The target is a YbjN domain-containing protein from Niveibacterium.

Target sequence: MMSTGYFAREAVTRDTLYEVLDAALMEVEVDGDGDVLVREGIVCYVLLPEPEHDRITLAAQYSFMDDVPHLARLECANRINQEYVLVRAAIDERGKLRFSYHLLLAGGITARQIALSVKRFCAICPQAVAEHAAGLLE

Starting nanobody, numbered sequentially along the chain: QVQLQESGGGLVQPGGSLRLSCAASGSISRFNAMGWYRQPPGKQREWVATITDDGTIKYADSVKGRFAISRDNAKNTVYLQMNDLKPEDTAVYYCNADKFFLHSWGQGTQVTVSS

The predicted pose of the binder on its target:
Amino acid sequence: MMSTGYFAREAVTRDTLYEVLDAALMEVEVDGDGDVLVREGIVCYVLLPEPEHDRITLAAQYSFMDDVPHLARLECANRINQEYVLVRAAIDERGKLRFSYHLLLAGGITARQIALSVKRFCAICPQAVAEHAAGLLE
Amino acid sequence: QVQLQESGGGLVQPGGSLRLSCAASGSISRFNAMGWYRQPPGKQREWVATITDDGTIKYADSVKGRFAISRDNAKNTVYLQMNDLKPEDTAVYYCNADKFFLHSWGQGTQVTVSS
Repeated sequence: MMSTGYFAREAVTRDTLYEVLDAALMEVEVDGDGDVLVREGIVCYVLLPEPEHDRITLAAQYSFMDDVPHLARLECANRINQEYVLVRAAIDERGKLRFSYHLLLAGGITARQIALSVKRFCAICPQAVAEHAAGLLE
Repeated sequence: QVQLQESGGGLVQPGGSLRLSCAASGSISRFNAMGWYRQPPGKQREWVATITDDGTIKYADSVKGRFAISRDNAKNTVYLQMNDLKPEDTAVYYCNADKFFLHSWGQGTQVTVSS
């Protein structure tokens, strides 16, 4: 299976993700756990959950200023979810704004789908925070 | 992803102490958070304690002052020291690691507090 084309679910690995994103000229890195990330205006993790191996998870986060109340954080996430499709926003246990998006691997996936999805995710997250979290983030 | 294995559960009398350990198959220093959850008999799993990558520690109100979470990055292990145990602390205790909504769970260890 060529790394530039179609991948069956089983052929998608962390190495495959790295190669696809590098070939798409993104600034791709591997962290100390072996997880793939890109620096495309933001830091976006490109995760391959195990043992499920059923999806690629795109993830990014932002930190609120310490004085932003929890309710305001929740309202921010809710407004982002109302206005933006193809991302999910949530407030984590640390009070950070987390974005995610999931790509299903059942039926296979193409290198182009992976690269375009990462580029779009990296464009949407900053836009969403600029619109709904202005003045709230560190 | 990382595999988590809990140990240290058992039967203890009220007022007693136990120390739970959660050994990870890989580095724990890169998780956004690690924590402990518990599932009492016939009830839903509930949050107990969290330790984050930035050092923040949080506890459920029901365990504050009695439980202490800590971690040892060199041993890839997270601990839950449980003191002054009560019958309502009886549950299966699960270790959890969180990396950007990617939760890894252990298999659980039984804690039973009974006279």

Nothing was measured in a lab: every structure and outcome here was computed.

The first step was S27K/T50Y. Binder S27, in CDR1, grazed target D33, and T50, in CDR2, hydrogen-bonded to target E93. Binding-wise, the variant was predicted to be about unchanged. K27 found no steady partner, while Y50 rested against E93, suggesting that the threonine's hydrogen bond was replaceable. The starting design remained the current lead.

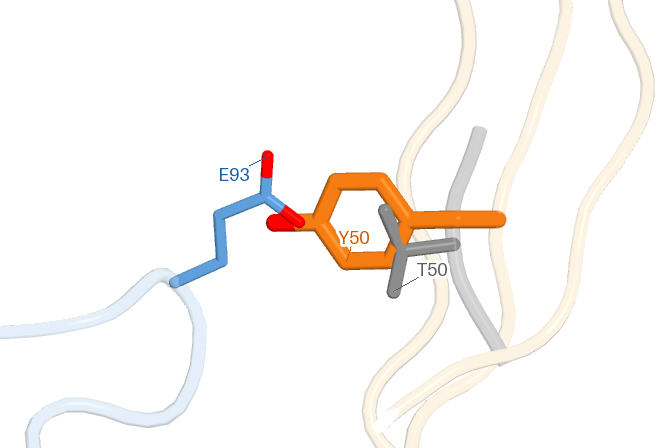
T50Y beside target E93, with the old side chain gray, the new one orange and target residues blue. In every panel, a dashed line is a polar contact in that particular model; some don't hold up in repeat predictions, and the text doesn't count them.

Next came D53G/L102P. Binder D53, in CDR2, formed a salt bridge with target R94, and L102, in CDR3, lay against target L47 and P49. Following these swaps, the target was expected to be bound less well than by the current lead. The variant could not be placed reliably. Glycine removes the charge and proline constrains the backbone, so either could have been responsible.

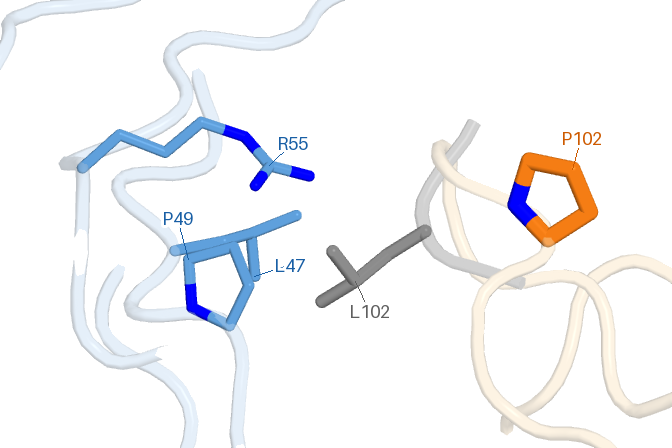
L102P, laid onto the earlier design's pose, with target L47, P49 and R55.

R30H/K99H changed two basic residues. R30, in CDR1, touched target G32 and paired with D33, while K99, in CDR3, paired with target D31, D33 and D35 and leaned on Y45. The predicted effect on binding was negative. No dependable pose emerged. Histidine is mostly neutral, so the acidic patch probably lost the positive charge that complemented it.

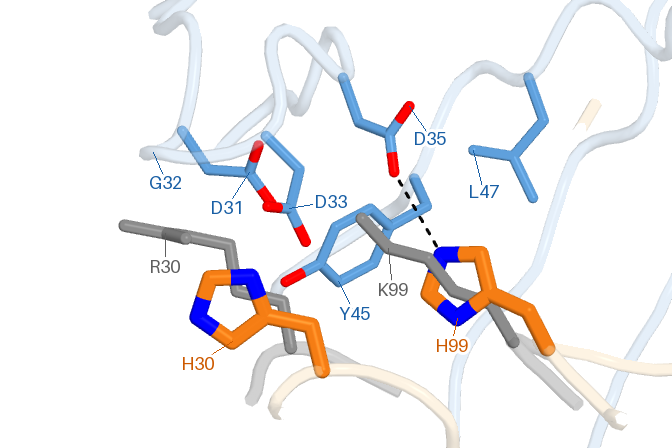
R30H and K99H with target D31, G32, D33, D35 and Y45.

In K58D/F100S, the CDR2 lysine had hydrogen-bonded to the backbone of target E93, and the CDR3 phenylalanine had covered target Y45, A59, A60 and Q61. Predicted affinity worsened. Again the pose was uncertain. An aspartate near E93 might be repelled, and serine is too small to cover the phenylalanine's site, but the causes were not separated.

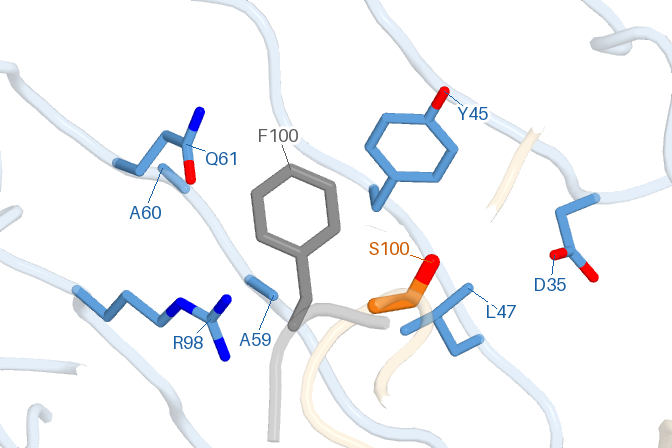
F100S, laid onto the earlier design's pose, with target Y45, L47, A59, A60 and Q61.

R30Y/F101G was also built from the starting design, where R30 paired with target D33 and F101, in CDR3, lay along target R98, F99 and S100. The variant was predicted to be much the stronger binder. Y30 spread across target D31, G32 and D33, while G101 only brushed R98. The tyrosine may have fitted that surface better, or glycine may have let CDR3 settle. Both swaps entered the current lead.

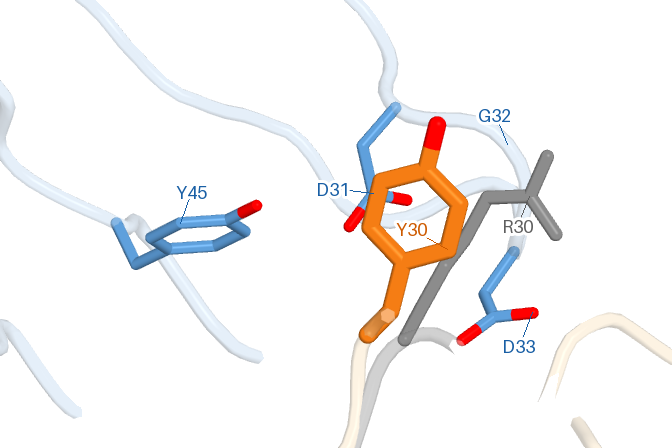
R30Y with target D31, G32, D33 and Y45.

D98E/G101A lengthened two CDR3 residues. Binder D98 formed a salt bridge with target R98, which G101 grazed. With these swaps, the complex was predicted to form about as readily. E98 kept the bridge and A101 made similarly faint contact, so a little extra size seemed tolerable. Neither was kept.

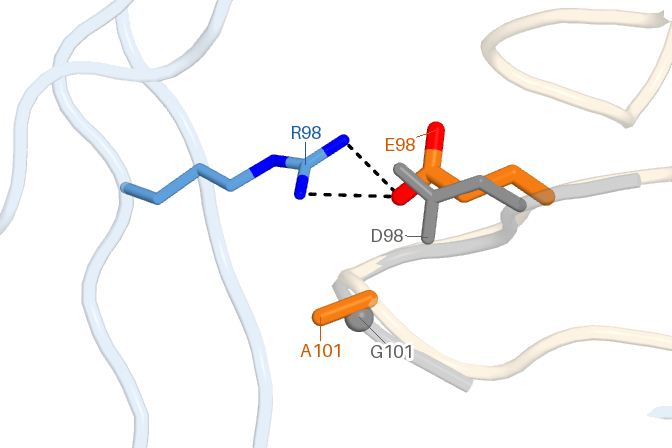
D98E and G101A beside target R98.

For T50N/G101D, binder T50 no longer had a steady partner in the current lead, and G101 just reached target R98. Predicted binding was essentially unchanged. N50 hydrogen-bonded to target E93, and D101 formed a salt bridge with R98. Exposed polar pairs often do little more than repay the cost of shedding water, which may explain why the current lead stood.

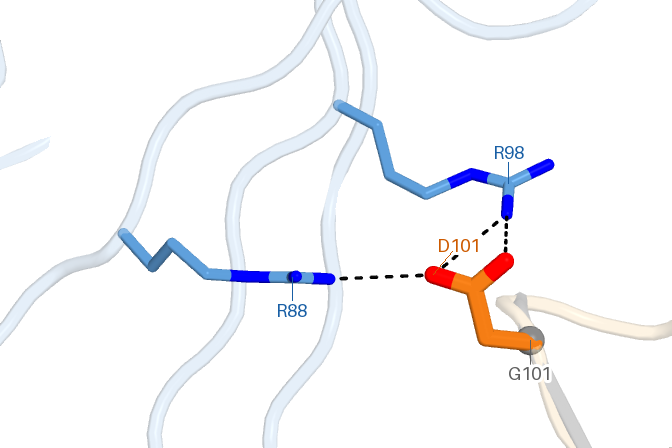
G101D with target R88 and R98.

F31D/T50Y replaced a CDR1 phenylalanine that skimmed target D33, along with the unengaged T50. The target was expected to be bound about as well as by the current lead. D31 on the binder sat near the like-charged target D33, and Y50 again leaned on target E93. Both positions appeared permissive, although opposing effects could have cancelled. Neither swap was retained.

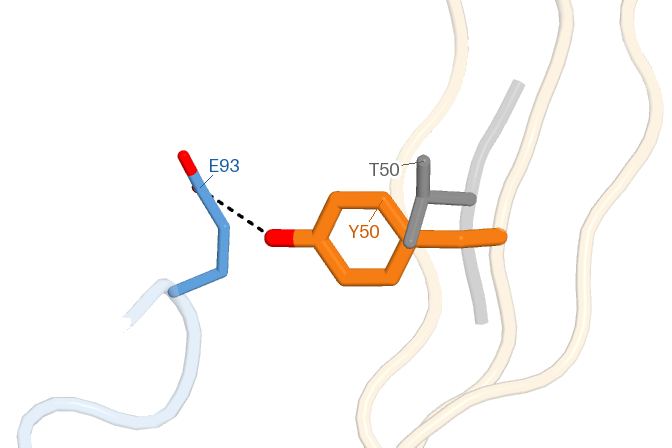
T50Y next to target E93.

The next step was N32Q/G101H. N32, in CDR1, rested on target R94 and hydrogen-bonded to R98, which G101 scarcely reached. The computed effect on binding was negative. Q32 stayed against R94 but lost the hydrogen bond, while H101 bonded to and lay against R98. The longer amide may have been misplaced, or histidine may have crowded CDR3.

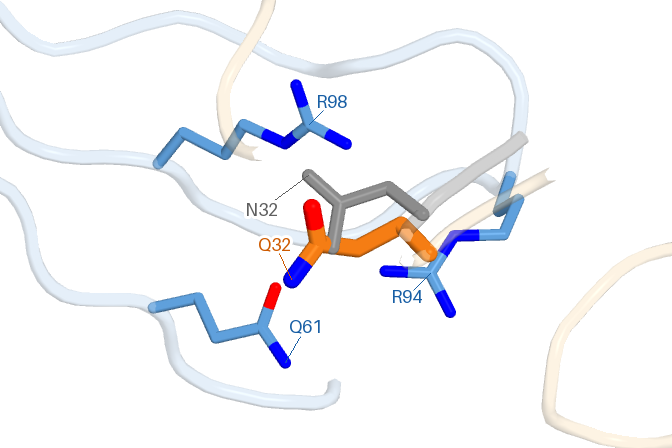
N32Q with target Q61, R94 and R98.

K99H/F100L altered the middle of CDR3. K99 paired with target D31, D33 and D35, and F100 covered target Y45, L47, A59, A60, Q61 and R98. Modelled affinity fell. H99 offered only a hydrogen bond to D35, and L100 reached only Y45 and L47. Lost charge and thinner packing were both plausible causes.

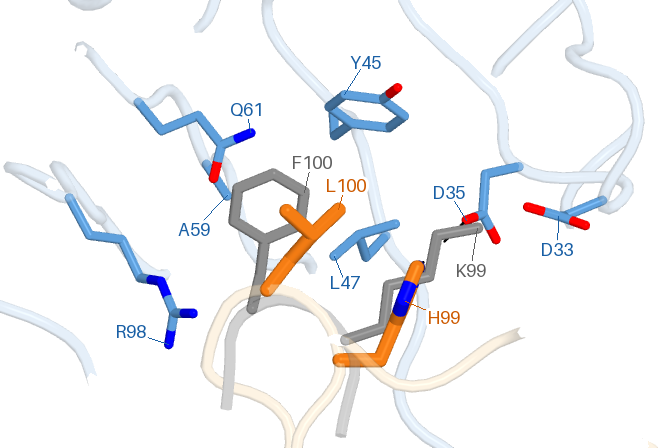
K99H and F100L with target D33, D35, Y45, L47, A59, Q61 and R98.

D53M/D54V made CDR2 more hydrophobic. Binder D53 paired with target R94, whereas D54 had no steady partner. The variant was predicted to bind more weakly than the current lead. Neither new residue engaged the target, and binder N32 lost its hydrogen bond to target R98. Removing the salt bridge was the likeliest cause.

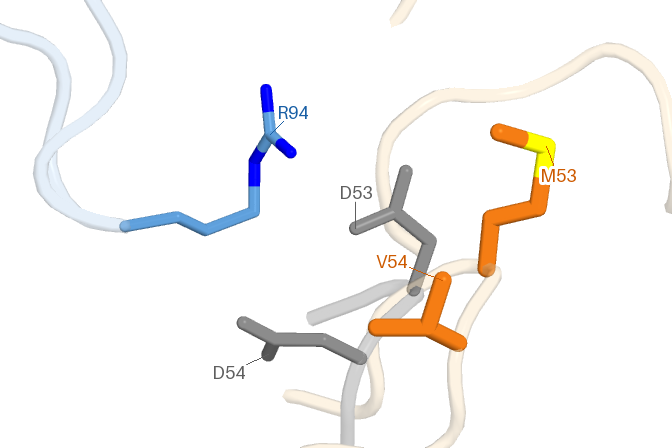
D53M and D54V near target R94.

Then came N32H/L102I. Binder N32 touched target R94 and bonded to R98, and L102 rested on target L47 and P49. After these swaps, the complex was expected to form more readily. H32 hydrogen-bonded to both arginines, and I102 extended its packing to target T57. Either the ring's placement of polar atoms or the isoleucine's branched shape could have helped. This became the current lead.

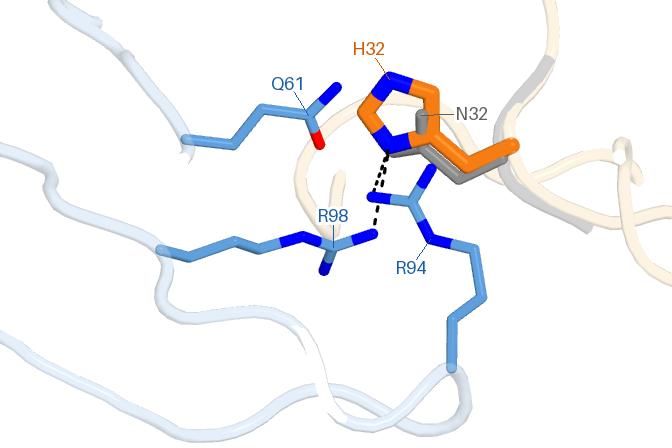
N32H with target Q61, R94 and R98.

F100W/I102S changed the CDR3 residues that covered the target's strands, F100 around Y45 and A59, and I102 over L47, P49 and T57. Binding-wise, the variant was predicted to be severely impaired. W100 lost touch with target L47 and R98, S102 only skimmed L47 and P49, and binder H32 lost its bond to target R94. Uncovering the hydrophobic L47 probably mattered, though neither swap could be blamed alone.

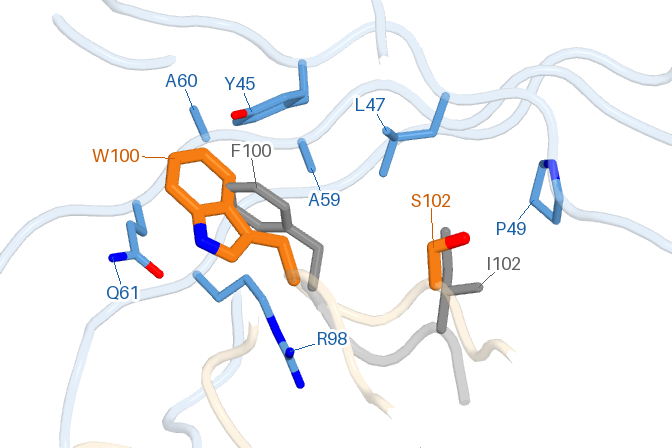
F100W and I102S with target Y45, L47, P49, A59, A60, Q61 and R98.

In T50D/D53G, binder T50 had grazed target E93, and D53 had paired with target R94. The target was expected to be bound less well than by the current lead. Neither replacement made steady contact, and binder H32 also let go of R94. D53 may have held that arginine in place for its neighbors, although an acid near E93 could also have hurt.

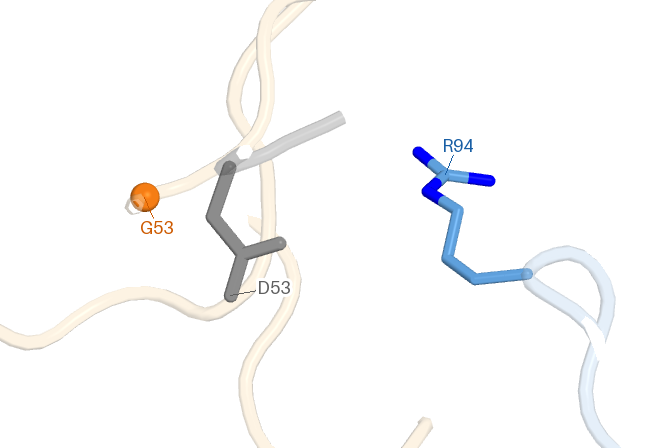
D53G beside target R94.

Y30D/F100L removed two aromatic rings. Binder Y30 lay across target D31, G32 and D33 and bonded to the G32 backbone, while F100 filled its site by target Y45. The predicted effect was strongly negative. D30 kept the backbone bond but brought negative charge close to D31 and D33, and L100 reached only Y45, A59 and Q61. Repulsion probably compounded the poorer packing.

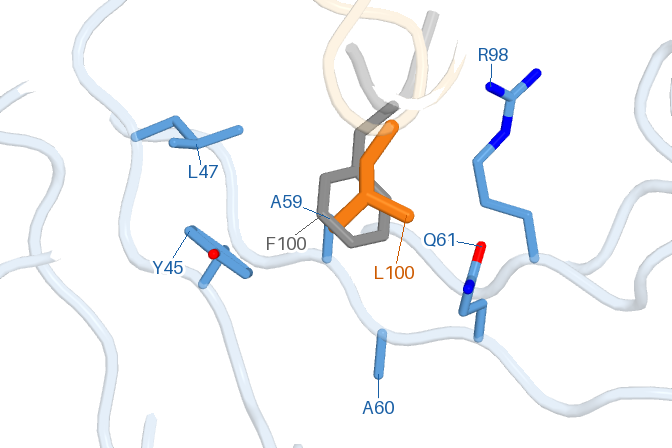
F100L with target Y45, L47, A59, A60, Q61 and R98.

In I57T/K99R, the CDR2 isoleucine had no steady partner, while K99 paired with target D31, D33 and D35 and touched Y45. Predicted affinity improved. Binder T57 remained unengaged, and R99 paired with D35 alone. Binder Y30 shifted from D31 and G32 to bond with D35, and binder A33 met target E93. The contacts did not clearly explain the gain, though arginine preserved the positive charge. Both swaps were kept.

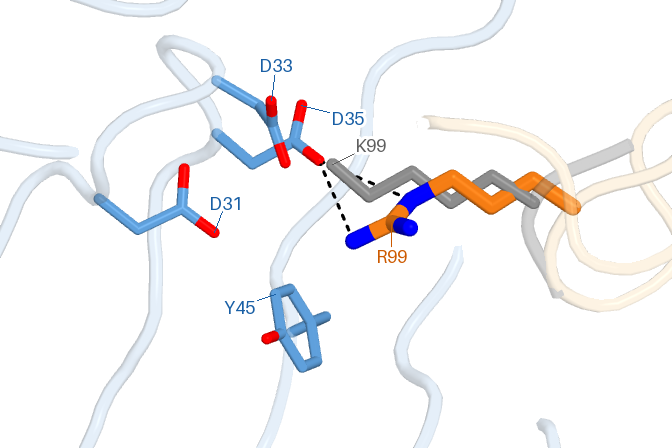
K99R with target D31, D33, D35 and Y45.

That variant was the best overall. It carried R30Y/N32H/I57T/K99R/F101G/L102I and was predicted to bind far better than the starting design, with a confidently modelled interface.

Final sequence: QVQLQESGGGLVQPGGSLRLSCAASGSISYFHAMGWYRQPPGKQREWVATITDDGTTKYADSVKGRFAISRDNAKNTVYLQMNDLKPEDTAVYYCNADRFGIHSWGQGTQVTVSS

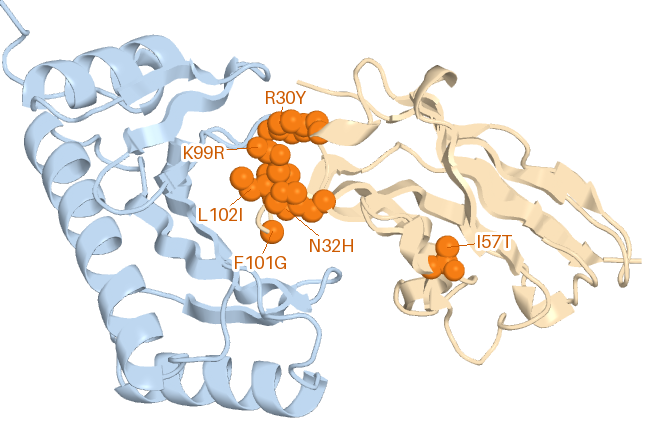
The final complex, with the target pale blue, the binder pale orange and side chains that differ from the start as orange spheres.

Because swaps came in pairs, this target's preferences are inferences. The predictions favor a hydrophobic core from CDR3: phenylalanine at binder position 100, over target Y45, L47, A59, A60 and Q61, and isoleucine or leucine at 102, over L47 and P49. At the target's acidic patch around D33 and D35, they favor arginine or lysine at 99 and tyrosine at 30. For target R94 and R98, they favor aspartate at 53, histidine at 32 and either acid at 98. Lysine at 58, by target E93, is worth keeping on thinner evidence. Glycine suits 101, where alanine and aspartate were also tolerated, and 27, 31 and 50 appear fairly forgiving.

The predictions argue against acid at 30, histidine at 99, losing the charge at 53, resizing the ring at 100, and serine or proline at 102. They also warn against judging a design by new hydrogen bonds and salt bridges alone, since adding them did not reliably improve predicted binding.